The starting design is a nanobody of 123 residues, modelled against a largely loop-built surface of phosphoglycerate mutase from Shewanella.

Starting design: QVQLQESGGGLVQAGGSLRLSCTTSGFTSSIDTLSWFRQAPGEEREFVGAIELIFDDTDYADSVKGRFTISRDNAKNTFYLQMNSLKTEDTAVYYCAALVRPYSLSGKRQTYWGQGTQVTVSS

Target: MSNASASTSHKTSTIFLVRHGEKQTGEDPQLTEQGKNRALALANTLSAIKLDAVYSTQYQRTEQTALPTANSQYLKISYYNPRELAEFASQLQLNSGAKVLVVGHSNTTPKLVNLLGGEPGTEINEKSEFDRLYIVTIFAPSSSEKPAAQVSTTLLKY

Predicted complex (target, then binder):
């Protein structure tokens, strides 16, 4: 007789959001060595959490930031369109119970936090800030035709 | 047909200024990045600067940082490279480029190039 562990509540979604790591100059630049080290640190920071998905925009710097986490979680990177953040936010809100990483950019990451109902805080300093980890937790109330989701935002640095 | 047309090149004395223009037309997909590159005789093409349009994010090569500025006039489908404090080593053919990402997320990126405009900086 197997004992199934109680699953985590599928009504609580956790969205981890980061900007890409430190980047080189150029068109569609790759990460620097510092940026690659940051991507590895991200994977380690999230290593105690079972992720359901890893999302990235289709840029080398965001893909390279996401890749160590995706690889260590045995996930493929799923892409989102940064031109359609409102649609993506709705998709994430409907995926109740999921834990996901979202890698974006200095302006899209805080914008997505806001679209999820979180509090993005200050603007990201695009020249110097690569270390924000937003944790947006969405608690959807039980089946109500017009649920008022509660959202909390925690900002860490990694 | 997709077209990028550079203009504004010419001869200028060291320390002077010049503004290059790049007019875009014929694009059916949104342009992701508008860039300037340059190539001197016998050298490989060198990145100068770029603007990523959705992010409003500019980046410049170290050799031009603080002297060159990218700007855009959306009404004219034109973006510019303002070049100040020009040096003889800035002499090159300057190319504009447009990186397009397909509407489909599974599509491949494609870069379109202009024909180039000569900038000559005399001492």
């Amino acid at each position: 007789m197997s004992n199934a562990s109680a699953s985590t509540s599928h009504k609580t979604s956790t969205i981890f959001l980061v900007r890409h790591g430190e980047k080189q100059t150029g068109e569609d630049p790759q990460l620097t060595e510092q940026g690659k080290n940051r991507a590895l640190a991200l994977a380690n920071t999230l290593s105690a959490i079972k992720l359901d998905a890893v999302y990235s925009t289709q840029y080398q710097r965001t893909e390279q930031t996401a890749l160590p986490t995706a690889n260590s979680q045995y996930l493929k990177i799923s892409y989102y369109n940064p031109r359609e953040l409102a649609e993506f936010a709705s998709q994430l809100q409907l995926n109740s119970g999921a834990k996901v990483l979202v890698v974006g950019h200095s302006n899209t990451t805080p914008k997505l936090v806001n679209l999820l109902g979180g509090e993005p805080g200050t603007e990201i300093n695009e020249k110097s800030e690569f270390d924000r980890l937003y944790i947006v937790t969405i608690f959807a109330p039980s089946s109500s035709e017009k649920p008022a989701a509660q959202v909390s935002t925690t900002l860490l640095k990694y | 047909q997709v077209q990028l047309q550079e203009s504004g090149g010419g001869l200028v004395q060291a320390g002077g200024s010049l503004r290059l223009s790049c007019t875009t037309s014929g694009f059916t997909s949104s342009i992701d990045t508008l860039s300037w590159f340059r190539q001197a005789p016998g050298e490989e093409r060198e990145f100068v600067g770029a603007i990523e349009l959705i992010f409003d994010d500019t980046d410049y090569a170290d050799s031009v940082k603080g002297r060159f500025t990218i700007s855009r006039d959306n009404a004219k489908n034109t973006f510019y490279l303002q070049m100040n404090s020009l040096k003889t080593e800035d002499t090159a053919v300057y190319y504009c480029a447009a990186l397009v990402r397909p509407y489909s997320l599974s599509g491949k990126r494609q870069t379109y190039w202009g024909q180039g405009t000569q900038v000559t900086v005399s001492s």

Every structure and outcome here is a computer prediction about the interface, not a measurement. Residues are numbered sequentially along each chain, not by an antibody scheme.

In the binder's CDR2, F55 nestles among target Y59, P82, H105, N107 and T108, and I54 rests against target P82 and R83. Binder E52 and D59 form salt bridges with target R61 and K23, respectively. From CDR1, D32 hydrogen-bonds to target Y59, while CDR3 sends R101 and R109 toward target D28. Framework residues F37 and F47 lie along the target loop bearing G26 and E27.

Each step applies changes to the template, meaning the best binder so far, which at first is the starting design.

## Step 1: D32L and D57Y

Q: What happens when two aspartates are replaced, by D32L in CDR1 and D57Y in CDR2?

A: The pair is expected to hurt badly, so the template stays. Tyrosine removes a negative charge near target E126, but leucine cannot make the hydrogen bond that D32 gives target Y59. No reliable bound structure emerges, leaving the cause uncertain.

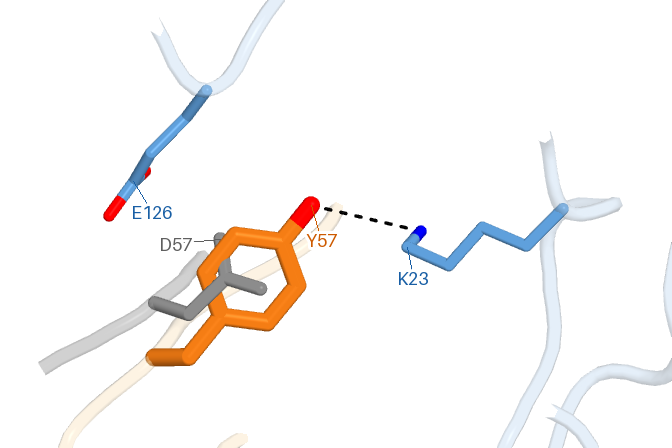
D57Y beside target K23 and E126, with the old side chain gray, the new one orange and target residues blue. Here and below, any dashes link polar atoms that lie close in one sampled model; the text follows the consensus of the predictions, so the two can differ.

## Step 2: D32N and E52L

Q: How does the binder fare with D32N in CDR1 and E52L in CDR2?

A: These changes are expected to hurt greatly and are dropped. Asparagine keeps the shape of D32 without its charge, while leucine cannot reproduce the salt bridge from E52 to target R61. Losing that pairing may matter, but the complex is too uncertain to show new contacts.

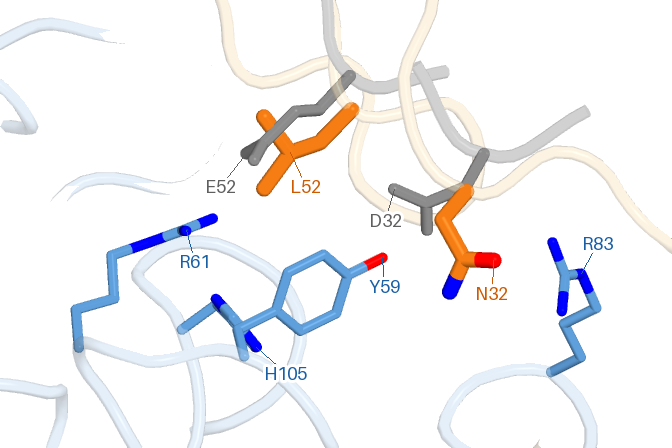
E52L and D32N with target Y59, R61, R83 and H105.

## Step 3: R101Q and R109Y

Q: What follows from exchanging two CDR3 arginines through R101Q and R109Y?

A: Expect this to hurt severely; the template is unchanged. Both arginines form salt bridges with target D28, and R101 also contacts target Q58 and Y59. Neutral replacements give up the charge attraction, though without a dependable model neither can be singled out.

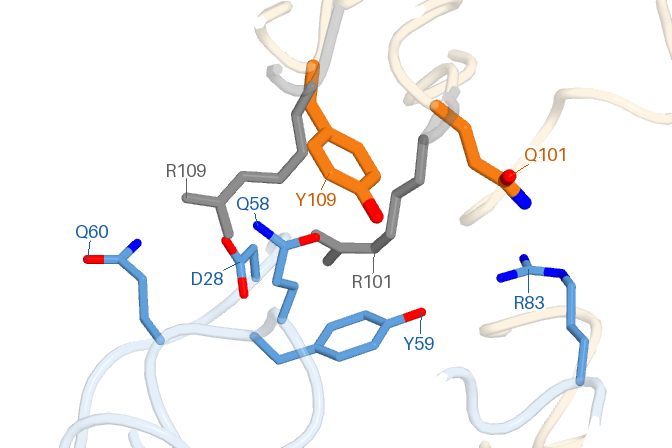
R101Q and R109Y near target D28, Q58 and Y59.

## Step 4: D32Q and F55N

Q: What do the amide side chains of D32Q in CDR1 and F55N in CDR2 bring?

A: They are expected to hurt a great deal and are discarded. Binder Q32 still touches target Y59 but loses the hydrogen bond. Binder N55 retains contact only with target N107, giving up Y59, P82, H105 and T108. A small polar group probably cannot fill the space of an aromatic ring, and new contacts from binder T33 and I54 do not appear to compensate.

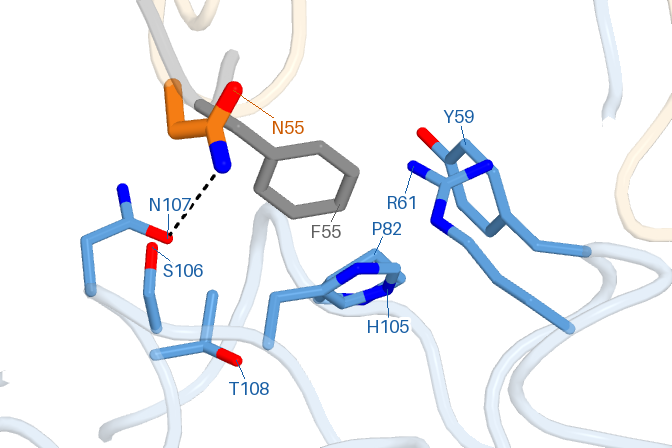
F55N among target Y59, P82, H105, N107 and T108.

## Step 5: F55Y and R101N

Q: What is the effect of F55Y in CDR2 with R101N in CDR3?

A: Little difference is expected, and the template stands. Binder Y55 keeps most of the ring's packing and hydrogen-bonds to target H105. Binder N101 holds the backbone of target Q58 but releases D28 and Y59. New interactions, from binder D32 to target R83 and binder Y103 to target Q58, may offset the losses.

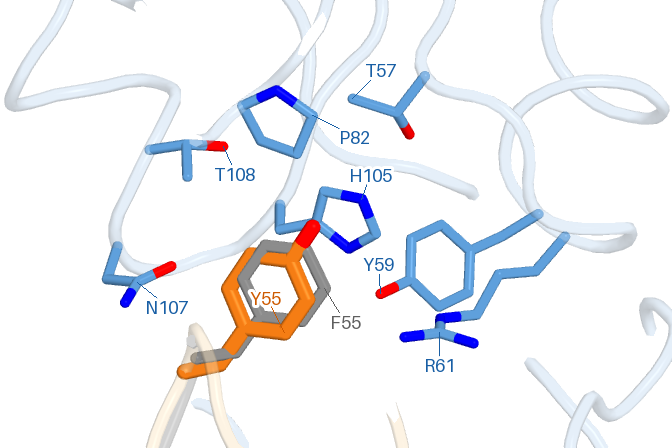
F55Y with target Y59, P82, H105, N107 and T108.

## Step 6: D32N and D57S

Q: Suppose two aspartates become neutral but stay polar, as D32N and D57S. What results?

A: The combination is expected to hurt sharply and is not kept. Binder N32 still hydrogen-bonds to target Y59, and binder S57 turns a like-charge approach to target E126 into a hydrogen bond. These contacts do not explain the result. Elsewhere, binder S35 and D59 lose hydrogen bonds to target E27 and G26, and binder R101 shifts its packing from target Y59 to Q58.

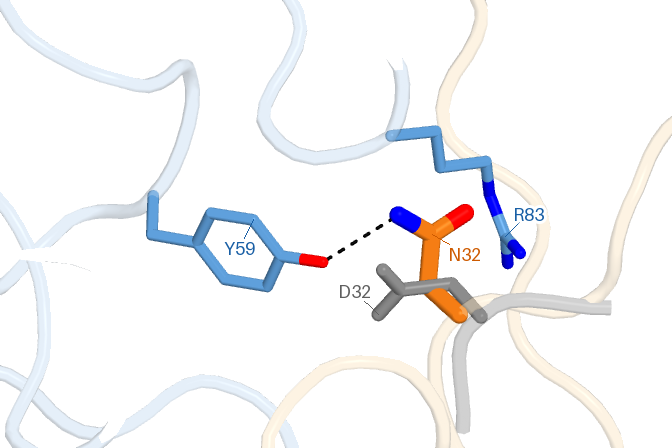
D32N beside target Y59 and R83.

## Step 7: T33K and S35N

Q: How does CDR1 respond to T33K and S35N?

A: Both together are expected to hurt heavily, leaving the template in place. Binder T33 only grazes target E27, to which binder S35 hydrogen-bonds. Lysine might seem suited to a nearby acid, yet the larger side chains may crowd this loop. No trustworthy complex is available to check that idea.

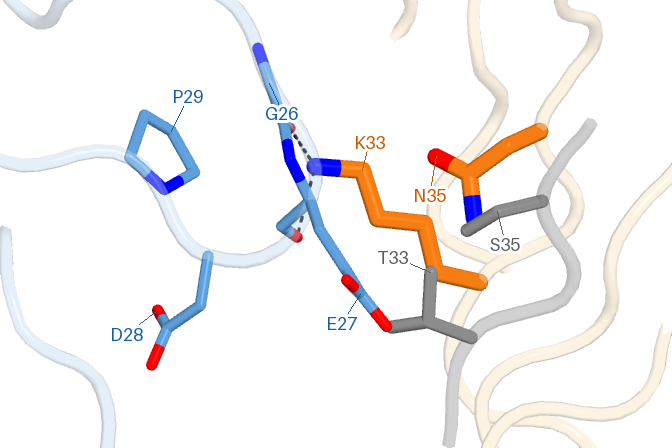
T33K and S35N along target G26, E27, D28 and P29.

## Step 8: D57M and T111I

Q: What comes of two hydrophobic changes, D57M in CDR2 and T111I in CDR3?

A: They are expected neither to help nor to hurt, and are not adopted. Methionine lies against target E126 without the aspartate's like charge, while binder position 111 still only skims target E27. Binder S35 loses its hydrogen bond. The repulsion near target E126 may therefore cost little.

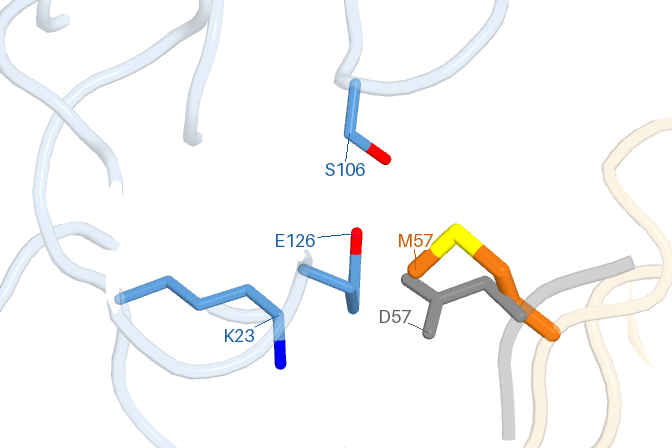
D57M near target K23, S106 and E126.

## Step 9: E52L and I54Q

Q: What if CDR2 takes E52L and I54Q together?

A: This is expected to hurt substantially, so neither change stays. Leucine removes the charged partner of target R61, and glutamine puts a polar group where isoleucine meets target P82 and R83. Either could matter, since the variant cannot be placed on the target with confidence.

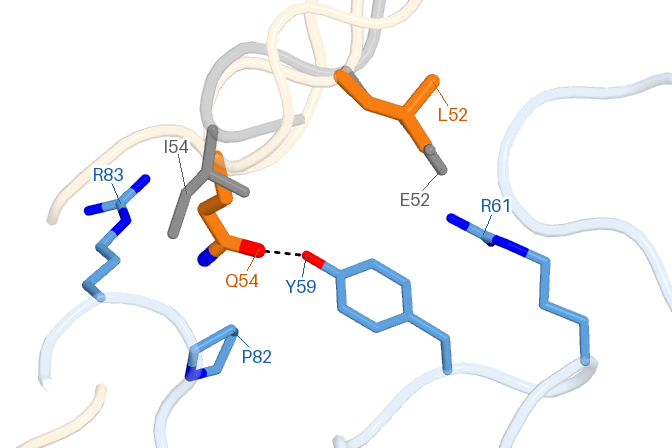
I54Q and E52L with target Y59, R61, P82 and R83.

## Step 10: D32N and D57G

Q: How does D32N do when its partner is D57G?

A: The pair is expected to hurt and is set aside. Binder N32 keeps the hydrogen bond to target Y59 but loses the packing, and glycine makes no lasting contact. Hydrogen bonds from binder S35 and D59 disappear again. Since D57 is replaced without evident cost in step 8, the missing charge at position 32 is a plausible cause, although the larger drop in step 6 suggests position 57 contributes too.

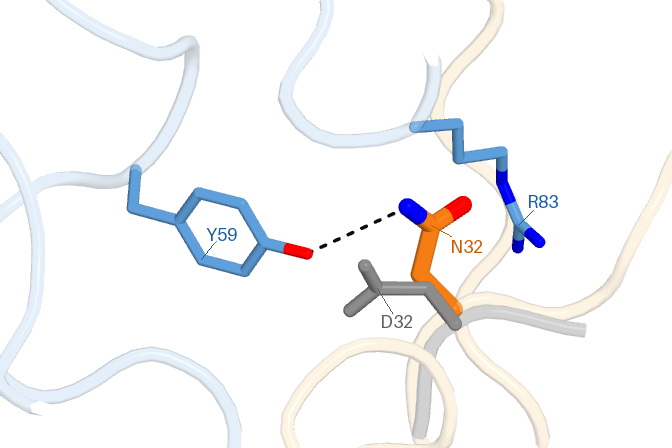
D32N with target Y59 and R83.

## Step 11: R101H and L105Y

Q: What do the rings of R101H and L105Y do for CDR3?

A: The expected effect is about neutral, so the template remains. Histidine stays against target Y59 but loses the bonds to target D28 and Q58, while tyrosine merely brushes Q58. As in step 5, binder D32 gains a salt bridge with target R83, which may balance the exchange.

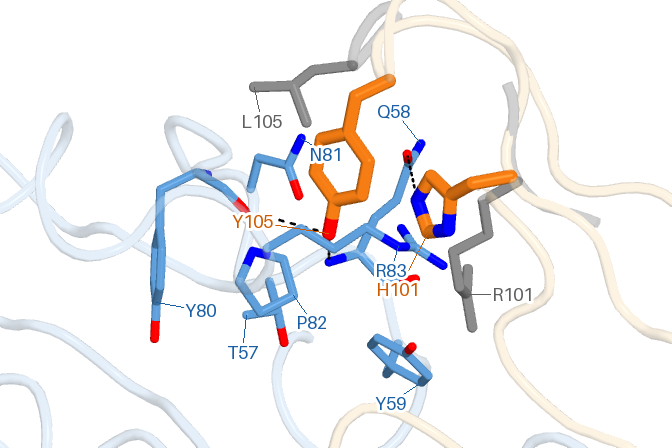
R101H and L105Y near target Q58, Y59, Y80 and R83.

## Step 12: D32I and R101P

Q: Where do D32I in CDR1 and R101P in CDR3 lead?

A: They are expected to hurt markedly and are rejected. Isoleucine touches target Y59 without hydrogen-bonding to it, and proline keeps none of the arginine's contacts. Proline may also constrain the loop's backbone. Fresh contacts from binder T33, R109 and T111 seem insufficient to replace what is lost.

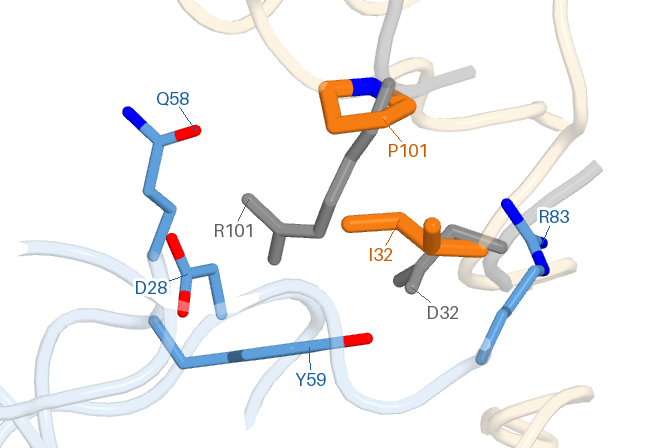
R101P and D32I with target D28, Q58, Y59 and R83.

## Step 13: I54Q and F55Y

Q: What is the result of the neighbouring CDR2 changes I54Q and F55Y?

A: Expect them to hurt considerably; the template holds. The original residues cover the target around P82, but the variant has no credible bound arrangement. Because F55Y is tolerated in step 5, suspicion falls on glutamine, whose polar tip may suit the target's proline ring poorly.

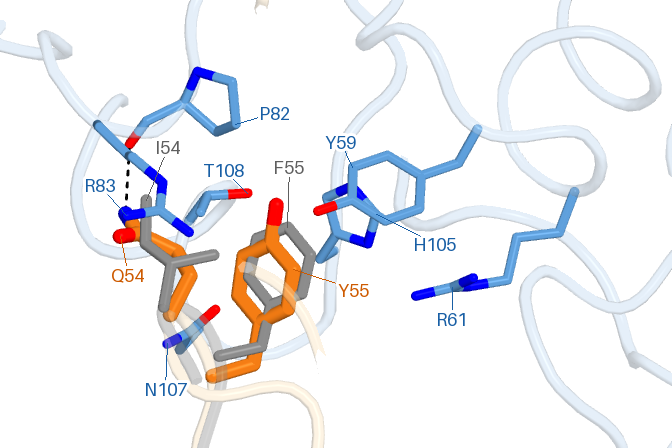
F55Y and I54Q among target Y59, P82, R83 and H105.

## Step 14: E52L and L105R

Q: What happens with E52L in CDR2 and L105R in CDR3?

A: The changes are expected to hurt badly and go no further. Binder L105 has only glancing contact with target Q58 and Y79, whereas E52 pairs with target R61. Every variant carrying E52L lacks a reliable complex, this one included, which points toward that salt bridge without isolating it.

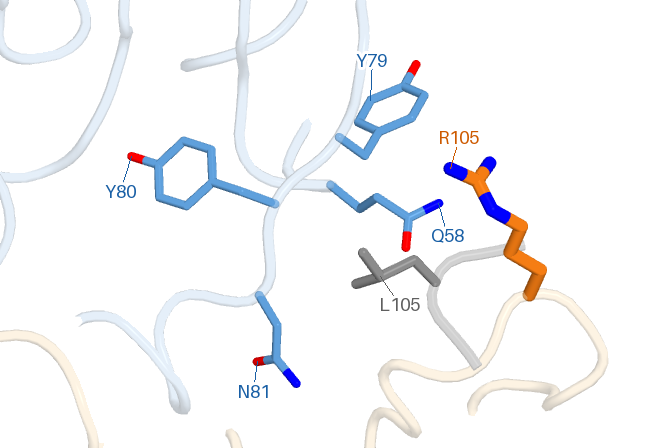
L105R beside target Q58, Y79, Y80 and N81.

## Step 15: I54V and R109M

Q: How do I54V in CDR2 and R109M in CDR3 compare with the template?

A: They are expected to help, and both enter the new template. Valine preserves the contacts with target P82 and R83 using a smaller hydrophobic group. Methionine rests against target D28 in place of a salt bridge. Binder R101 also loses its bridge to D28, and binder D59 its hydrogen bond to target G26. The contacts do not account for the gain, but they suggest that charge pairing with target D28 is dispensable.

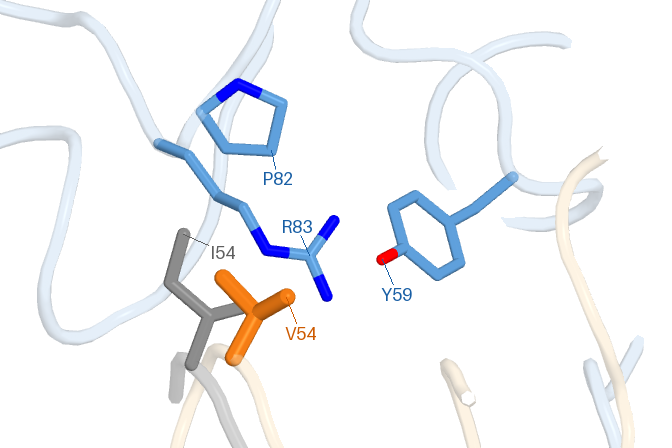
I54V with target Y59, P82 and R83.

## Step 16: D32E and S106T

Q: With V54 and M109 in place, what do D32E in CDR1 and S106T in CDR3 do?

A: This pair is expected to help and is carried forward. Binder E32 keeps the hydrogen bond and packing with target Y59 and adds a salt bridge to target R83, plausibly through its longer reach. Binder S30 and I31 also pick up contacts with R83, although binder S35 and R101 lose hydrogen bonds. Binder T106 only grazes target Q58, where serine had no stable contact, so glutamate is the likelier contributor, though it is not tested alone.

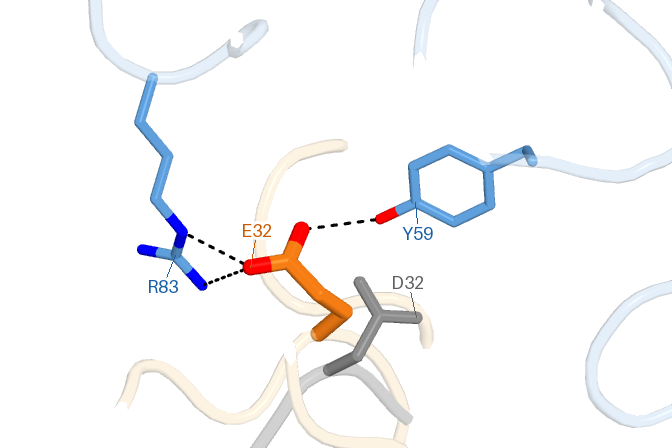
D32E beside target Y59 and R83.

## Step 17: R101W and G107E

Q: What do R101W and G107E in CDR3 do to this template?

A: They are expected to hurt greatly, and neither is kept. Binder R101 now hydrogen-bonds to target Q58 and touches N81; tryptophan trades that bond for packing against target Q58, N81 and P82. Binder position 107 retains its backbone bond to Q58. The bulky ring, the shift in charge or the loss of glycine's flexibility could be responsible, and the contacts do not settle which.

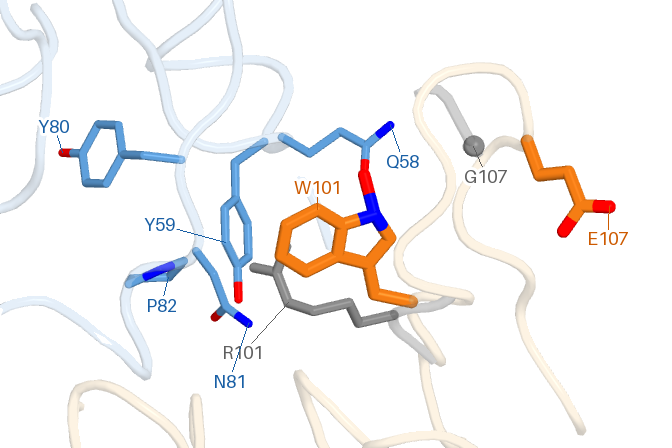
R101W and G107E near target Q58, Y59, N81 and P82.

## What the target wants

The best design comes from step 16 and carries D32E, I54V, S106T and R109M. Together these changes are expected to help greatly relative to the start, and the interface is predicted with confidence.

Final design: QVQLQESGGGLVQAGGSLRLSCTTSGFTSSIETLSWFRQAPGEEREFVGAIELVFDDTDYADSVKGRFTISRDNAKNTFYLQMNSLKTEDTAVYYCAALVRPYSLTGKMQTYWGQGTQVTVSS

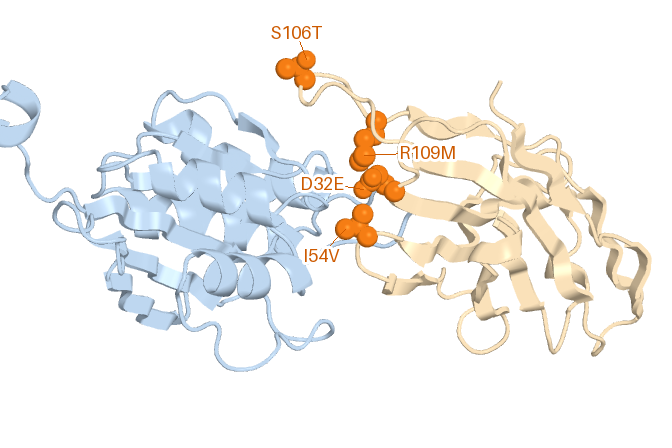
The whole final complex, with the target pale blue, the binder pale orange and side chains that differ from the start as orange spheres.

The predictions favor acidic binder residues facing the target's basic ones: E32 reaching R83 while hydrogen-bonding to Y59, E52 paired with R61, and the unvaried D59 paired with K23. Alongside these, they favor a compact hydrophobic side chain at binder position 54, against target P82 and R83, and an aromatic ring at 55, among target Y59, H105 and T108.

In CDR3, the favored design gathers R101, L105, G107 and M109 around target Q58 and does without salt bridges to target D28. Binder position 101 appears to accept asparagine or histidine in the starting design, and removing the charge at 57 brings no predicted gain.

The predictions argue against neutral residues at binder position 32, leucine at 52, glutamine at 54, asparagine at 55, enlarging 33 and 35 together, and combining R101W with G107E. Because all changes come in pairs, these preferences for individual positions remain inferences.